# What Does a Barstar Surface Ask of a Nanobody?

The target is a barstar (barnase inhibitor) domain-containing protein from Alcaligenaceae; barstar is best known as the protein that blocks the ribonuclease barnase. The binder is a nanobody, a single antibody domain that reaches its target mainly through three loops, CDR1, CDR2 and CDR3. Residues are numbered sequentially along each chain shown.

Target sequence: MTRSGLSPLQKQLQRGGVLDSSAHAPDALADAAREQGLAFFSADCDRARSRSAAMRAIAKAVDFPEFFGGSFDALYDCLCDTVLDQKGGVVLWLEKLHSGDPALKDDAKRIETVCGDVADFAKENGRVFAFAISHAGRHPDPVPGEAQSWSATGGD

Starting nanobody: QVQLQESGGGLVQAGGSLRLSCAASGRPDESRPWGWFRQAPGKEREFVAAIFGFRHGTNYADSVKGRFTISRDNAKNTVYLQMNSLKPEDTAVYYCAAAEKIKKRSPELYWGQGTQVTVSS

Predicted complex (target, then binder):
């Protein structure tokens, strides 16, 4: 590590794109982002059991408008707008996104794809977007021994 | 300041269609989010549809999904609401709105004057 050059993490942030969440603590990413003039956001996704709940967690963390609506195209637009409003760009940490839960597996992949597209957009506009996803497994059943009856599949 | 002017309202029979337009003053802004809202007599103004700037991501109220389509023409600084399969409960004054930025939870909105849509049974 040299003071005359960027650390390996700093170089990775400047490149943008996906970061290995197992290699970095969110506090360390926040400190590195601050040192490089990047905004840092952390979305707590641990309690999200559906696409709309995950989208609301991201929207709350980054402060999207209430009419955001939670579509993947709207997620892209709102993140791109956030990147353009930051001097150097954005680092986004998604805490405990339950990618291992069948209810979220496909949505988690689509969220990751959108974030990758935002990173490409940021680079084209002279900004950084870097992101990390702390993946989690299946959610515990909501009621031990009893199935949800009428709305278990009727989420957003 | 952005000034918005709606047009295209009117009287239509149930099952019919209308297309609303909303033109903004000033320079086109490709990143500008737009929305449509409506207010029926004696009711609060309610969200109808929104469209964002980069991928034109859209959001619709459940009551209009599949029947209404929002679109934008950045060159004309205009947003549209295509309303199909109209029902009497769609009767309202329709307002367009534009945000300056979308990074805030409650962005400052610029509003049009409204255009009346009346759907007869």
């Amino acid at each position: 590590m040299t003071r005359s050059g960027l650390s390996p993490l700093q170089k990775q942030l400047q490149r943008g794109g996906v970061l290995d969440s197992s290699a970095h603590a969110p506090d360390a990413l926040a400190d590195a982002a601050r040192e490089q003039g990047l905004a840092f956001f952390s979305a707590d996704c641990d309690r999200a059991r559906s696409r709309s709940a995950a989208m609301r967690a991201i929207a709350k963390a980054v402060d999207f408008p209430e009419f955001f609506g939670g579509s993947f195209d709207a997620l892209y637009d709102c993140l791109c707008d956030t990147v353009l409003d930051q001097k150097g760009g954005v680092v986004l940490w998604l805490e405990k996104l339950h990618s291992g839960d069948p209810a979220l597996k496909d949505d988690a992949k689509r969220i990751e794809t959108v974030c990758g597209d935002v990173a490409d957009f940021a680079k084209e506009n002279g900004r950084v977007f870097a992101f990390a996803i702390s993946h989690a497994g299946r959610h515990p059943d909501p009621v031990p021994g009893e199935a949800q009856s009428w709305s278990a599949t009727g989420g957003d | 300041q952005v000034q918005l002017q709606e047009s295209g309202g009117g009287l239509v029979q149930a099952g019919g269609s209308l297309r609303l337009s909303c033109a903004a003053s000033g320079r086109p802004d490709e990143s500008r989010p737009w929305g449509w809202f409506r207010q029926a007599p004696g009711k609060e103004r309610e969200f109808v549809a929104a469209i964002f700037g980069f991928r034109h991501g859209t959001n619709y109220a459940d009551s209009v999904k599949g029947r209404f389509t929002i679109s934008r023409d950045n060159a004309k600084n205009t947003v549209y609401l295509q309303m199909n399969s109209l029902k009497p409960e769609d009767t309202a004054v329709y307002y367009c709105a534009a945000a300056e930025k979308i990074k805030k939870r409650s962005p400052e909105l610029y509003w049009g004057q409204g255009t009346q849509v009346t759907v007869s049974s």

How does the starting design sit? It faces two kinds of surface. One is helical and rich in acid: target residues Asp73, Asp77, Asp81 and Asp85, with Asp117 nearby and Tyr76, Cys78, Cys80, Leu84 and Phe121 among them. The other is a loop running from Asp63 to Ser71, where Phe67 is the greasy landmark. CDR2 covers much of the helical face through Phe52, Phe54 and Arg55, while CDR3 reaches both surfaces through Lys101, Ile102, Arg105 and Pro107. Framework residue Phe47 and CDR2 residue Ala50 also rest against Phe67.

Structures and binding effects alike are computed here, and no experiment has yet tested them.

In each mutant below, the substitutions are made on the template, meaning the best design so far.

## 1. Phe54→Leu with Ile102→Leu

Binder Phe54, in CDR2, lies against target Tyr76, Asp77, Cys80, Asp81, Leu84 and Phe121, and its backbone hydrogen-bonds to Asp77. Ile102, in CDR3, touches Pro65, Cys78 and Asp81, with a backbone hydrogen bond to Asp81. Does the mutant with both leucines bind the target more tightly than the template does?

Yes, more tightly, by prediction, and it becomes the new template. Leu54 keeps Tyr76, Asp77, Cys80 and Phe121 but gives up Asp81 and Leu84. Leu102 keeps Pro65 and Asp81, and both backbone hydrogen bonds survive. Elsewhere, Pro33 now meets Phe67. Leucine is smaller than phenylalanine yet still greasy, which probably suits this pocket, though the pair cannot be separated.

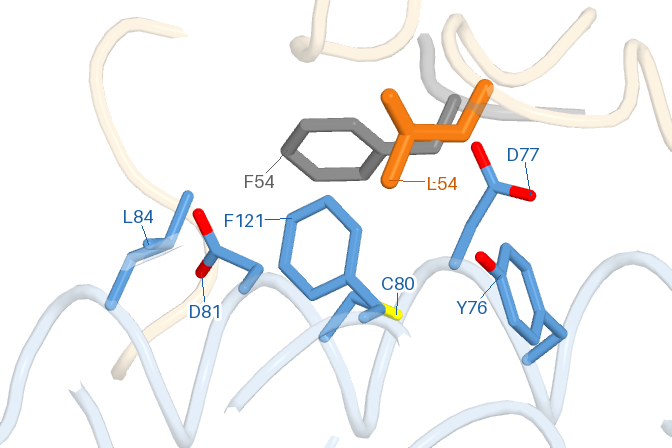
Phe54→Leu, with the old side chain in gray, the new one in orange, and target residues Tyr76, Asp77, Cys80, Asp81, Leu84 and Phe121 in blue. Each close-up shows one of several predicted models, with close polar atoms joined by dashes; the description keeps to bonds found in a majority of the models.

## 2. Ser31→Asn with Arg55→Tyr

Ser31, in CDR1, only grazes target Asp77. Arg55, in CDR2, does far more: it lies against Asp73, Tyr76 and Asp117, forms a salt bridge with Asp117, and hydrogen-bonds to Asp77 through its backbone. Would you expect these two substitutions to loosen the binder's hold on the target?

Yes, the predicted hold loosens greatly, and the template stays as it was. The model does not place this mutant reliably, so no new contacts can be read from it. A likely factor is the loss of arginine's positive charge beside acidic residues, but Ser31 changed too.

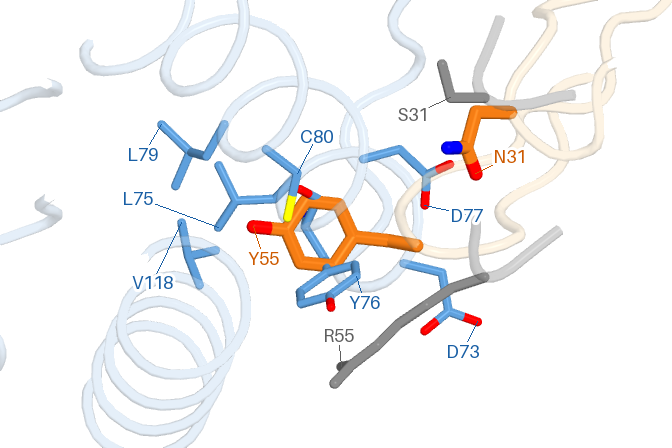
Arg55→Tyr and Ser31→Asn, with the mutant laid onto the earlier design's pose, near target Asp73, Leu75, Tyr76, Asp77, Leu79, Cys80 and Val118.

## 3. Lys103→Asn

Lys103 sits in CDR3 and rests against target Asp85. Asparagine is shorter and carries no charge. Predict the direction in which this substitution shifts affinity for the target.

Upward: affinity likely rises, and Asn103 joins the template. This may surprise you, because Asn103 makes only light contact with Asp63 and Asp85, and a positive charge near an acid sounds useful. The contacts do not explain the gain.

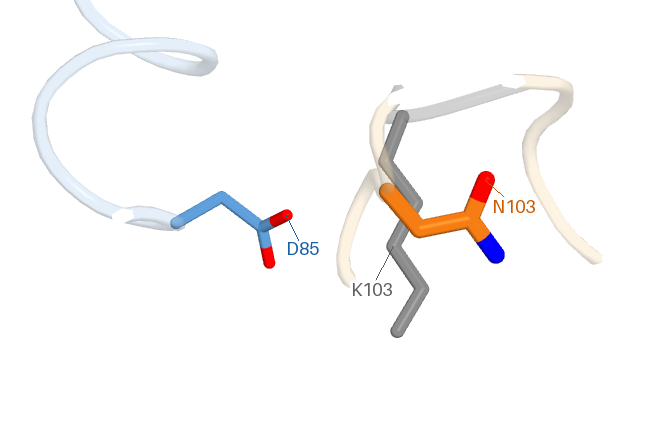
Lys103→Asn, shown with target Asp85.

## 4. Leu54→Asn with Lys104→His

Return to position 54, where Leu54 now touches target Tyr76, Asp77 and Cys80 and keeps its backbone hydrogen bond to Asp77. Lys104, in CDR3, brushes Asp63. Does the mutant carrying Asn54 and His104 weaken or strengthen the association of the binder with the target?

It weakens it, and by a large margin in the prediction, so the template is unchanged. Asn54 still reaches Tyr76 and Asp77 and keeps the backbone hydrogen bond, but it loses Cys80. His104 finds a new neighbor in target Phe41. A polar side chain is probably a poor replacement for leucine in this partly greasy spot, although His104 may share the blame.

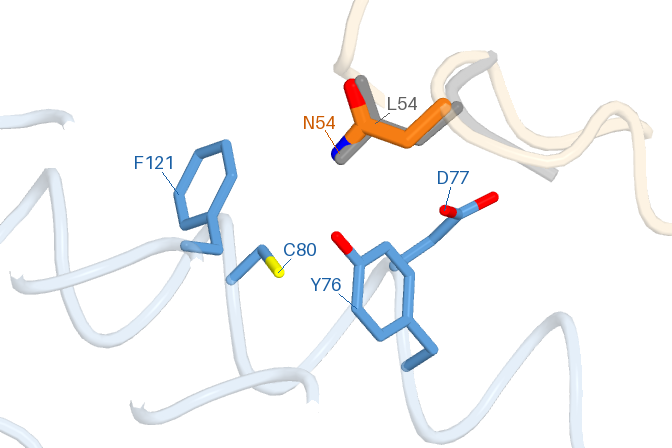
Leu54→Asn, shown with target Tyr76, Asp77, Cys80 and Phe121.

## 5. Pro33→Ala with Lys104→Ser

Pro33, in CDR1, rests against target Phe67. Lys104 still just brushes Asp63. If both become small residues, does the mutant bind the target more tightly than the template does?

Yes, much more tightly, according to the prediction, and both substitutions are carried forward. Ala33 keeps its place against Phe67. At Ser104, the binder's backbone now hydrogen-bonds to the backbone of Asp63. That new bond may contribute, but the two substitutions arrived together and neither can claim the gain.

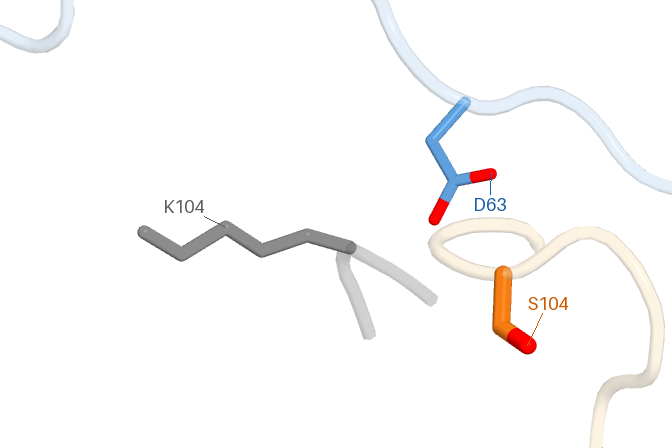
Lys104→Ser, with the old binder laid onto the new pose, shown with target Asp63.

## 6. Lys101→Ser

In the starting design, Lys101 of CDR3 formed a salt bridge with target Asp85. In the current template it merely skims Asp81 and Asp85. Would you expect serine here to loosen the binder's hold on the target?

No, the predicted hold is about the same, and the template keeps its lysine. Ser101 lightly touches Asp81 and no longer reaches Asp85. A lysine with such loose contacts probably had little left to lose.

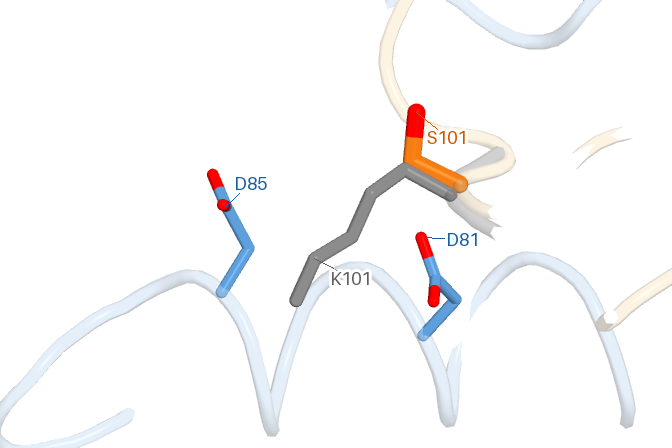
Lys101→Ser, shown with target Asp81 and Asp85.

## 7. Ala33→Met with Leu54→His

Ala33 touches target Phe67. Leu54 lies against Tyr76, Asp77, Cys80 and Phe121, with its backbone bonded to Asp77. Methionine is larger than alanine, and histidine is more polar than leucine. Predict the direction in which the pair shifts affinity for the target.

Downward: affinity likely drops, and the template stands. Yet His54 keeps all of leucine's contacts and adds a hydrogen bond to Asp81, while Arg32 forms a salt bridge with Asp85. The losses lie elsewhere: Ala50 and Leu102 come away from Phe67, and Gly53 loses its backbone hydrogen bond to Asp77. Perhaps the new polar contacts do not repay the lost greasy ones, but the pair leaves the cause open.

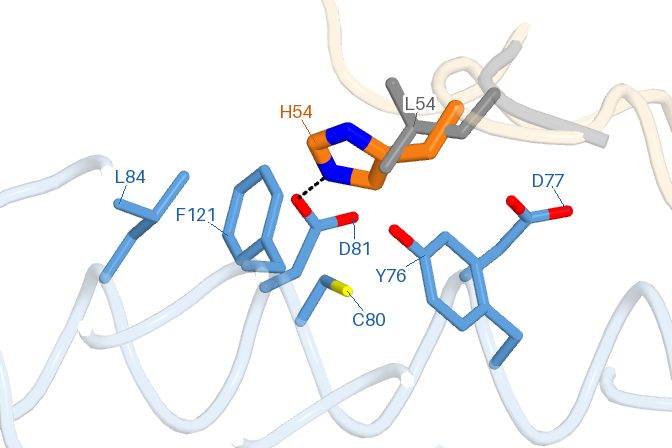
Leu54→His, shown with target Tyr76, Asp77, Cys80, Asp81, Leu84 and Phe121.

## 8. Glu30→Ser

Glu30 belongs to CDR1, but it has no lasting contact with the target. Does replacing it with serine weaken or strengthen the association of the binder with the target?

It does neither, by prediction, and the template keeps Glu30. Ser30 has no lasting contact either. With nothing held before or after, a flat result is what you would expect.

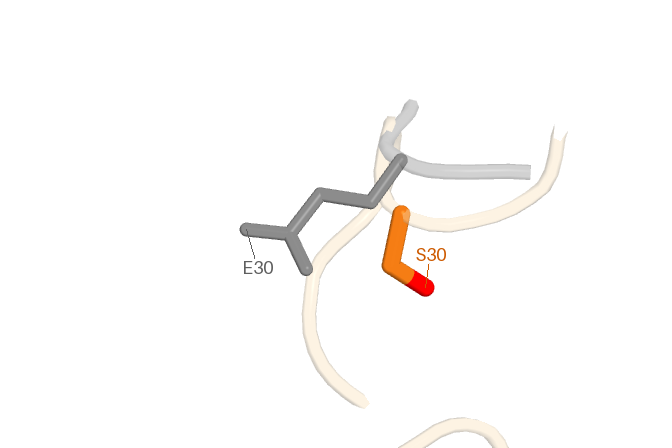
Glu30→Ser, with no target residue close enough to be drawn.

## 9. Asn59→Thr with Ser106→Phe

Asn59, in CDR2, uses its side chain to hydrogen-bond to the backbone of target Phe67, and it also rests against Gly69. Ser106, in CDR3, skims Glu66. Does the mutant with Thr59 and Phe106 bind the target more tightly than the template does?

No, about as tightly, the prediction says, so the template remains. Thr59 bonds to the backbone of both Phe67 and Phe68 and touches Phe67 and Gly69, while Phe106 settles against Glu66. More contact does not always mean a better prediction. Here the contacts alone do not explain the level result.

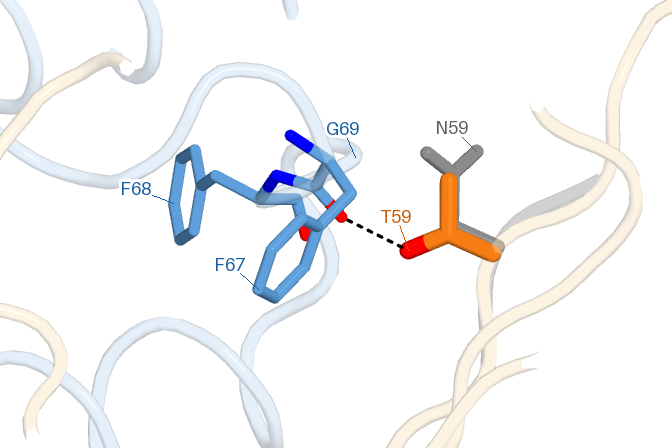
Asn59→Thr, shown with target Phe67, Phe68 and Gly69.

## 10. Arg32→Lys with Arg55→Asn

Arg32, in CDR1, lies against target Asp81 and forms a salt bridge with it. Arg55 touches Asp73, Tyr76 and Asp117, with a salt bridge to Asp117 and a backbone hydrogen bond to Asp77. Would you expect the two substitutions to loosen this binder's hold on the target?

Yes, it loosens in the prediction, and both arginines stay in the template. Lys32 preserves the salt bridge to Asp81. Asn55 keeps Asp73, Tyr76 and the backbone bond, but loses Asp117 altogether. Asparagine has no charge to offer that acid, which may be the main cost, though Lys32 is not cleared.

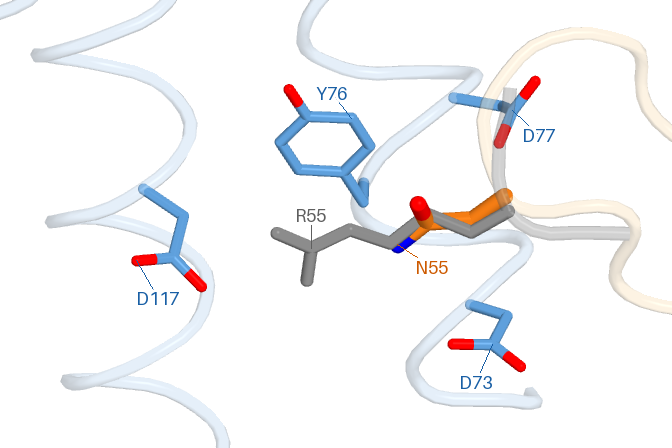
Arg55→Asn, shown with target Asp73, Tyr76, Asp77 and Asp117.

## 11. His56→Tyr

His56, in CDR2, lightly touches target Asp77. Tyrosine is a bigger aromatic. Predict the direction in which it shifts affinity for the target.

Neither direction: affinity is likely about unchanged, and the template keeps His56. Tyr56 grazes Asp77 just as lightly, so the extra size seems to find nothing firm to hold.

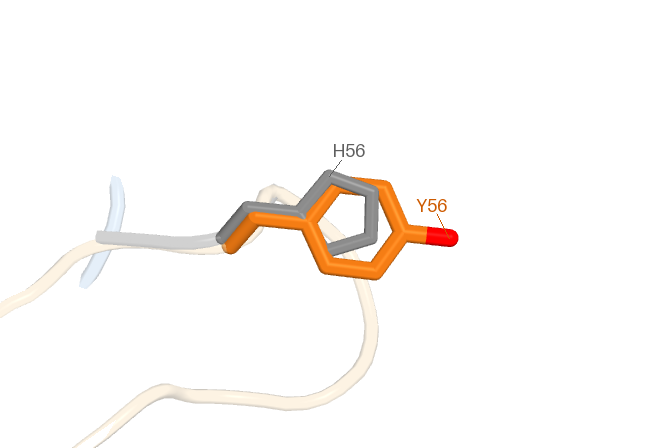
His56→Tyr, with no target residue close enough to be drawn.

## 12. Arg32→Trp with Lys101→Tyr

Arg32 holds target Asp81 by a salt bridge, while Lys101 only skims Asp81 and Asp85. Now both positive charges give way to aromatics. Does this mutant weaken or strengthen the association of the binder with the target?

It weakens it, with a large predicted drop, and the template is retained. Neither Trp32 nor Tyr101 keeps a lasting contact with the target. Losing positive charge opposite aspartates is a likely cause. Lys101→Ser alone changed little, which points suspicion toward position 32, but tyrosine is not serine, so the case is not closed.

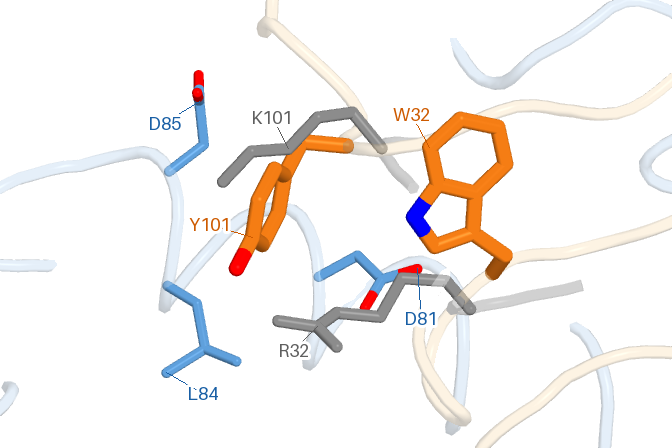
Arg32→Trp and Lys101→Tyr, shown with target Asp81, Leu84 and Asp85.

## 13. Arg55→Tyr with Gly57→Gln

Arg55 still has its salt bridge to target Asp117, its contacts with Asp73 and Tyr76, and its backbone bond to Asp77. Gly57, also in CDR2, skims Ser71, Asp73 and Ala74. Does the mutant with Tyr55 and Gln57 bind the target more tightly than the template does?

No, far less tightly, by prediction, and the template holds. Once more the model gives no reliable placement, so the new contacts stay unknown. Loss of charge at position 55 fits this result as it fits the earlier ones, but the bulkier Gln57 could also contribute.

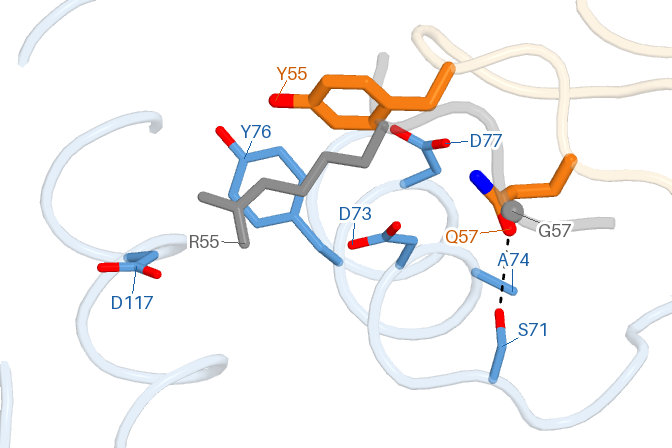
Arg55→Tyr and Gly57→Gln, shown with target Ser71, Asp73, Ala74, Tyr76, Asp77 and Asp117.

## 14. Arg32→Ile with Arg105→Val

Arg32 has its salt bridge to target Asp81. Arg105, in CDR3, rests against Glu66 and pairs with it backbone to backbone. Would you expect isoleucine and valine to loosen the binder's hold on the target?

Yes, the predicted hold loosens, and the template is unchanged. Val105 keeps both of arginine's contacts with Glu66. Ile32 still touches Asp81 but cannot form a salt bridge, and Ala33 loses Phe67. The missing charge at position 32 is a reasonable suspect, not a proven one.

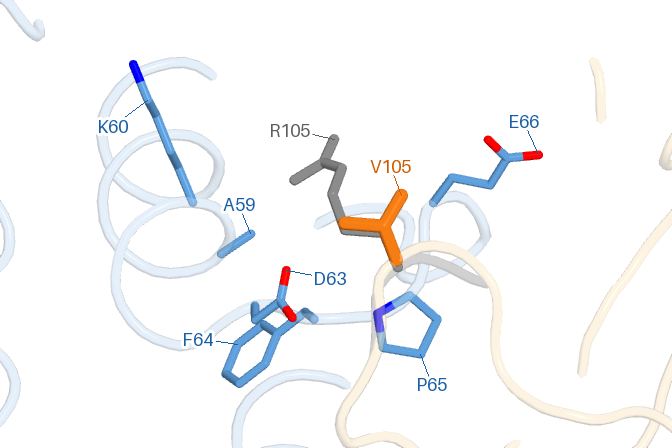
Arg105→Val, shown with target Ala59, Lys60, Asp63, Phe64, Pro65 and Glu66.

## 15. Asn59→Tyr

Asn59 hydrogen-bonds through its side chain to the backbone of target Phe67 and touches Gly69. Predict the direction in which tyrosine shifts affinity for the target.

Neither direction: affinity is likely about the same, and Asn59 stays. Tyr59 gives up the hydrogen bond but lies against Phe67 and Gly69. Aromatic contact with Phe67 may offset the lost bond.

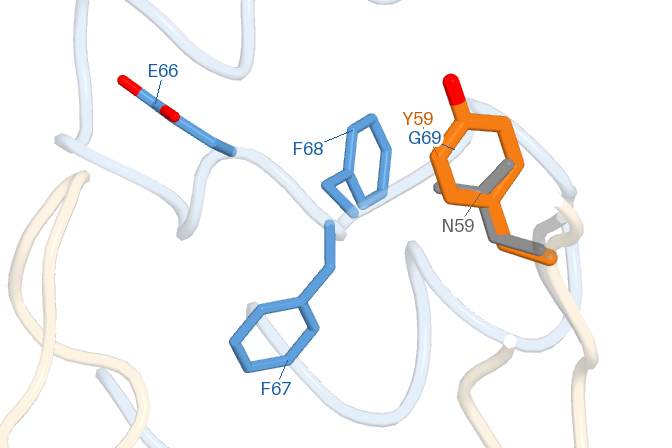
Asn59→Tyr, shown with target Glu66, Phe67, Phe68 and Gly69.

## What does this target want?

The best design is the template left standing: the starting nanobody with Pro33→Ala, Phe54→Leu, Ile102→Leu, Lys103→Asn and Lys104→Ser. It is predicted to bind far more tightly than the start.

Final nanobody: QVQLQESGGGLVQAGGSLRLSCAASGRPDESRAWGWFRQAPGKEREFVAAIFGLRHGTNYADSVKGRFTISRDNAKNTVYLQMNSLKPEDTAVYYCAAAEKLNSRSPELYWGQGTQVTVSS

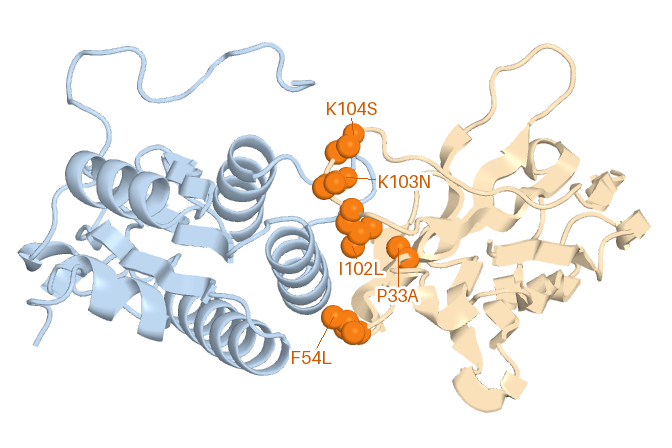
The whole final complex, with the target in pale blue, the binder in pale orange, and the side chains that differ from the start as orange spheres.

What do the predictions favor? First, positive charge facing the acidic helices. Arg55 meets Asp117 and Arg32 meets Asp81, and every mutant that alters either one is predicted to be worse, though always with a partner substitution. Avoid neutral side chains there, tyrosine at position 55 above all.

Second, a greasy side chain of moderate size at position 54, against Tyr76, Cys80 and Phe121. Leucine does well, while asparagine and histidine both appear in weaker mutants, again with partners. Leu102 likewise suits the ground between Pro65, Phe67 and Cys78.

Third, a snug greasy cluster around Phe67, built from Ala33, Phe47, Ala50, Phe52 and Pro107. A small residue at 33 appears in the best design, and methionine there comes with a predicted loss.

Fourth, modest side chains at 103 and 104. Asparagine at 103 is favored on its own evidence; serine at 104 is favored only alongside Ala33.

Finally, positions 30, 56 and 59 look tolerant of the changes tried, as does 101 toward serine. They offer room to vary, but little sign of a gain.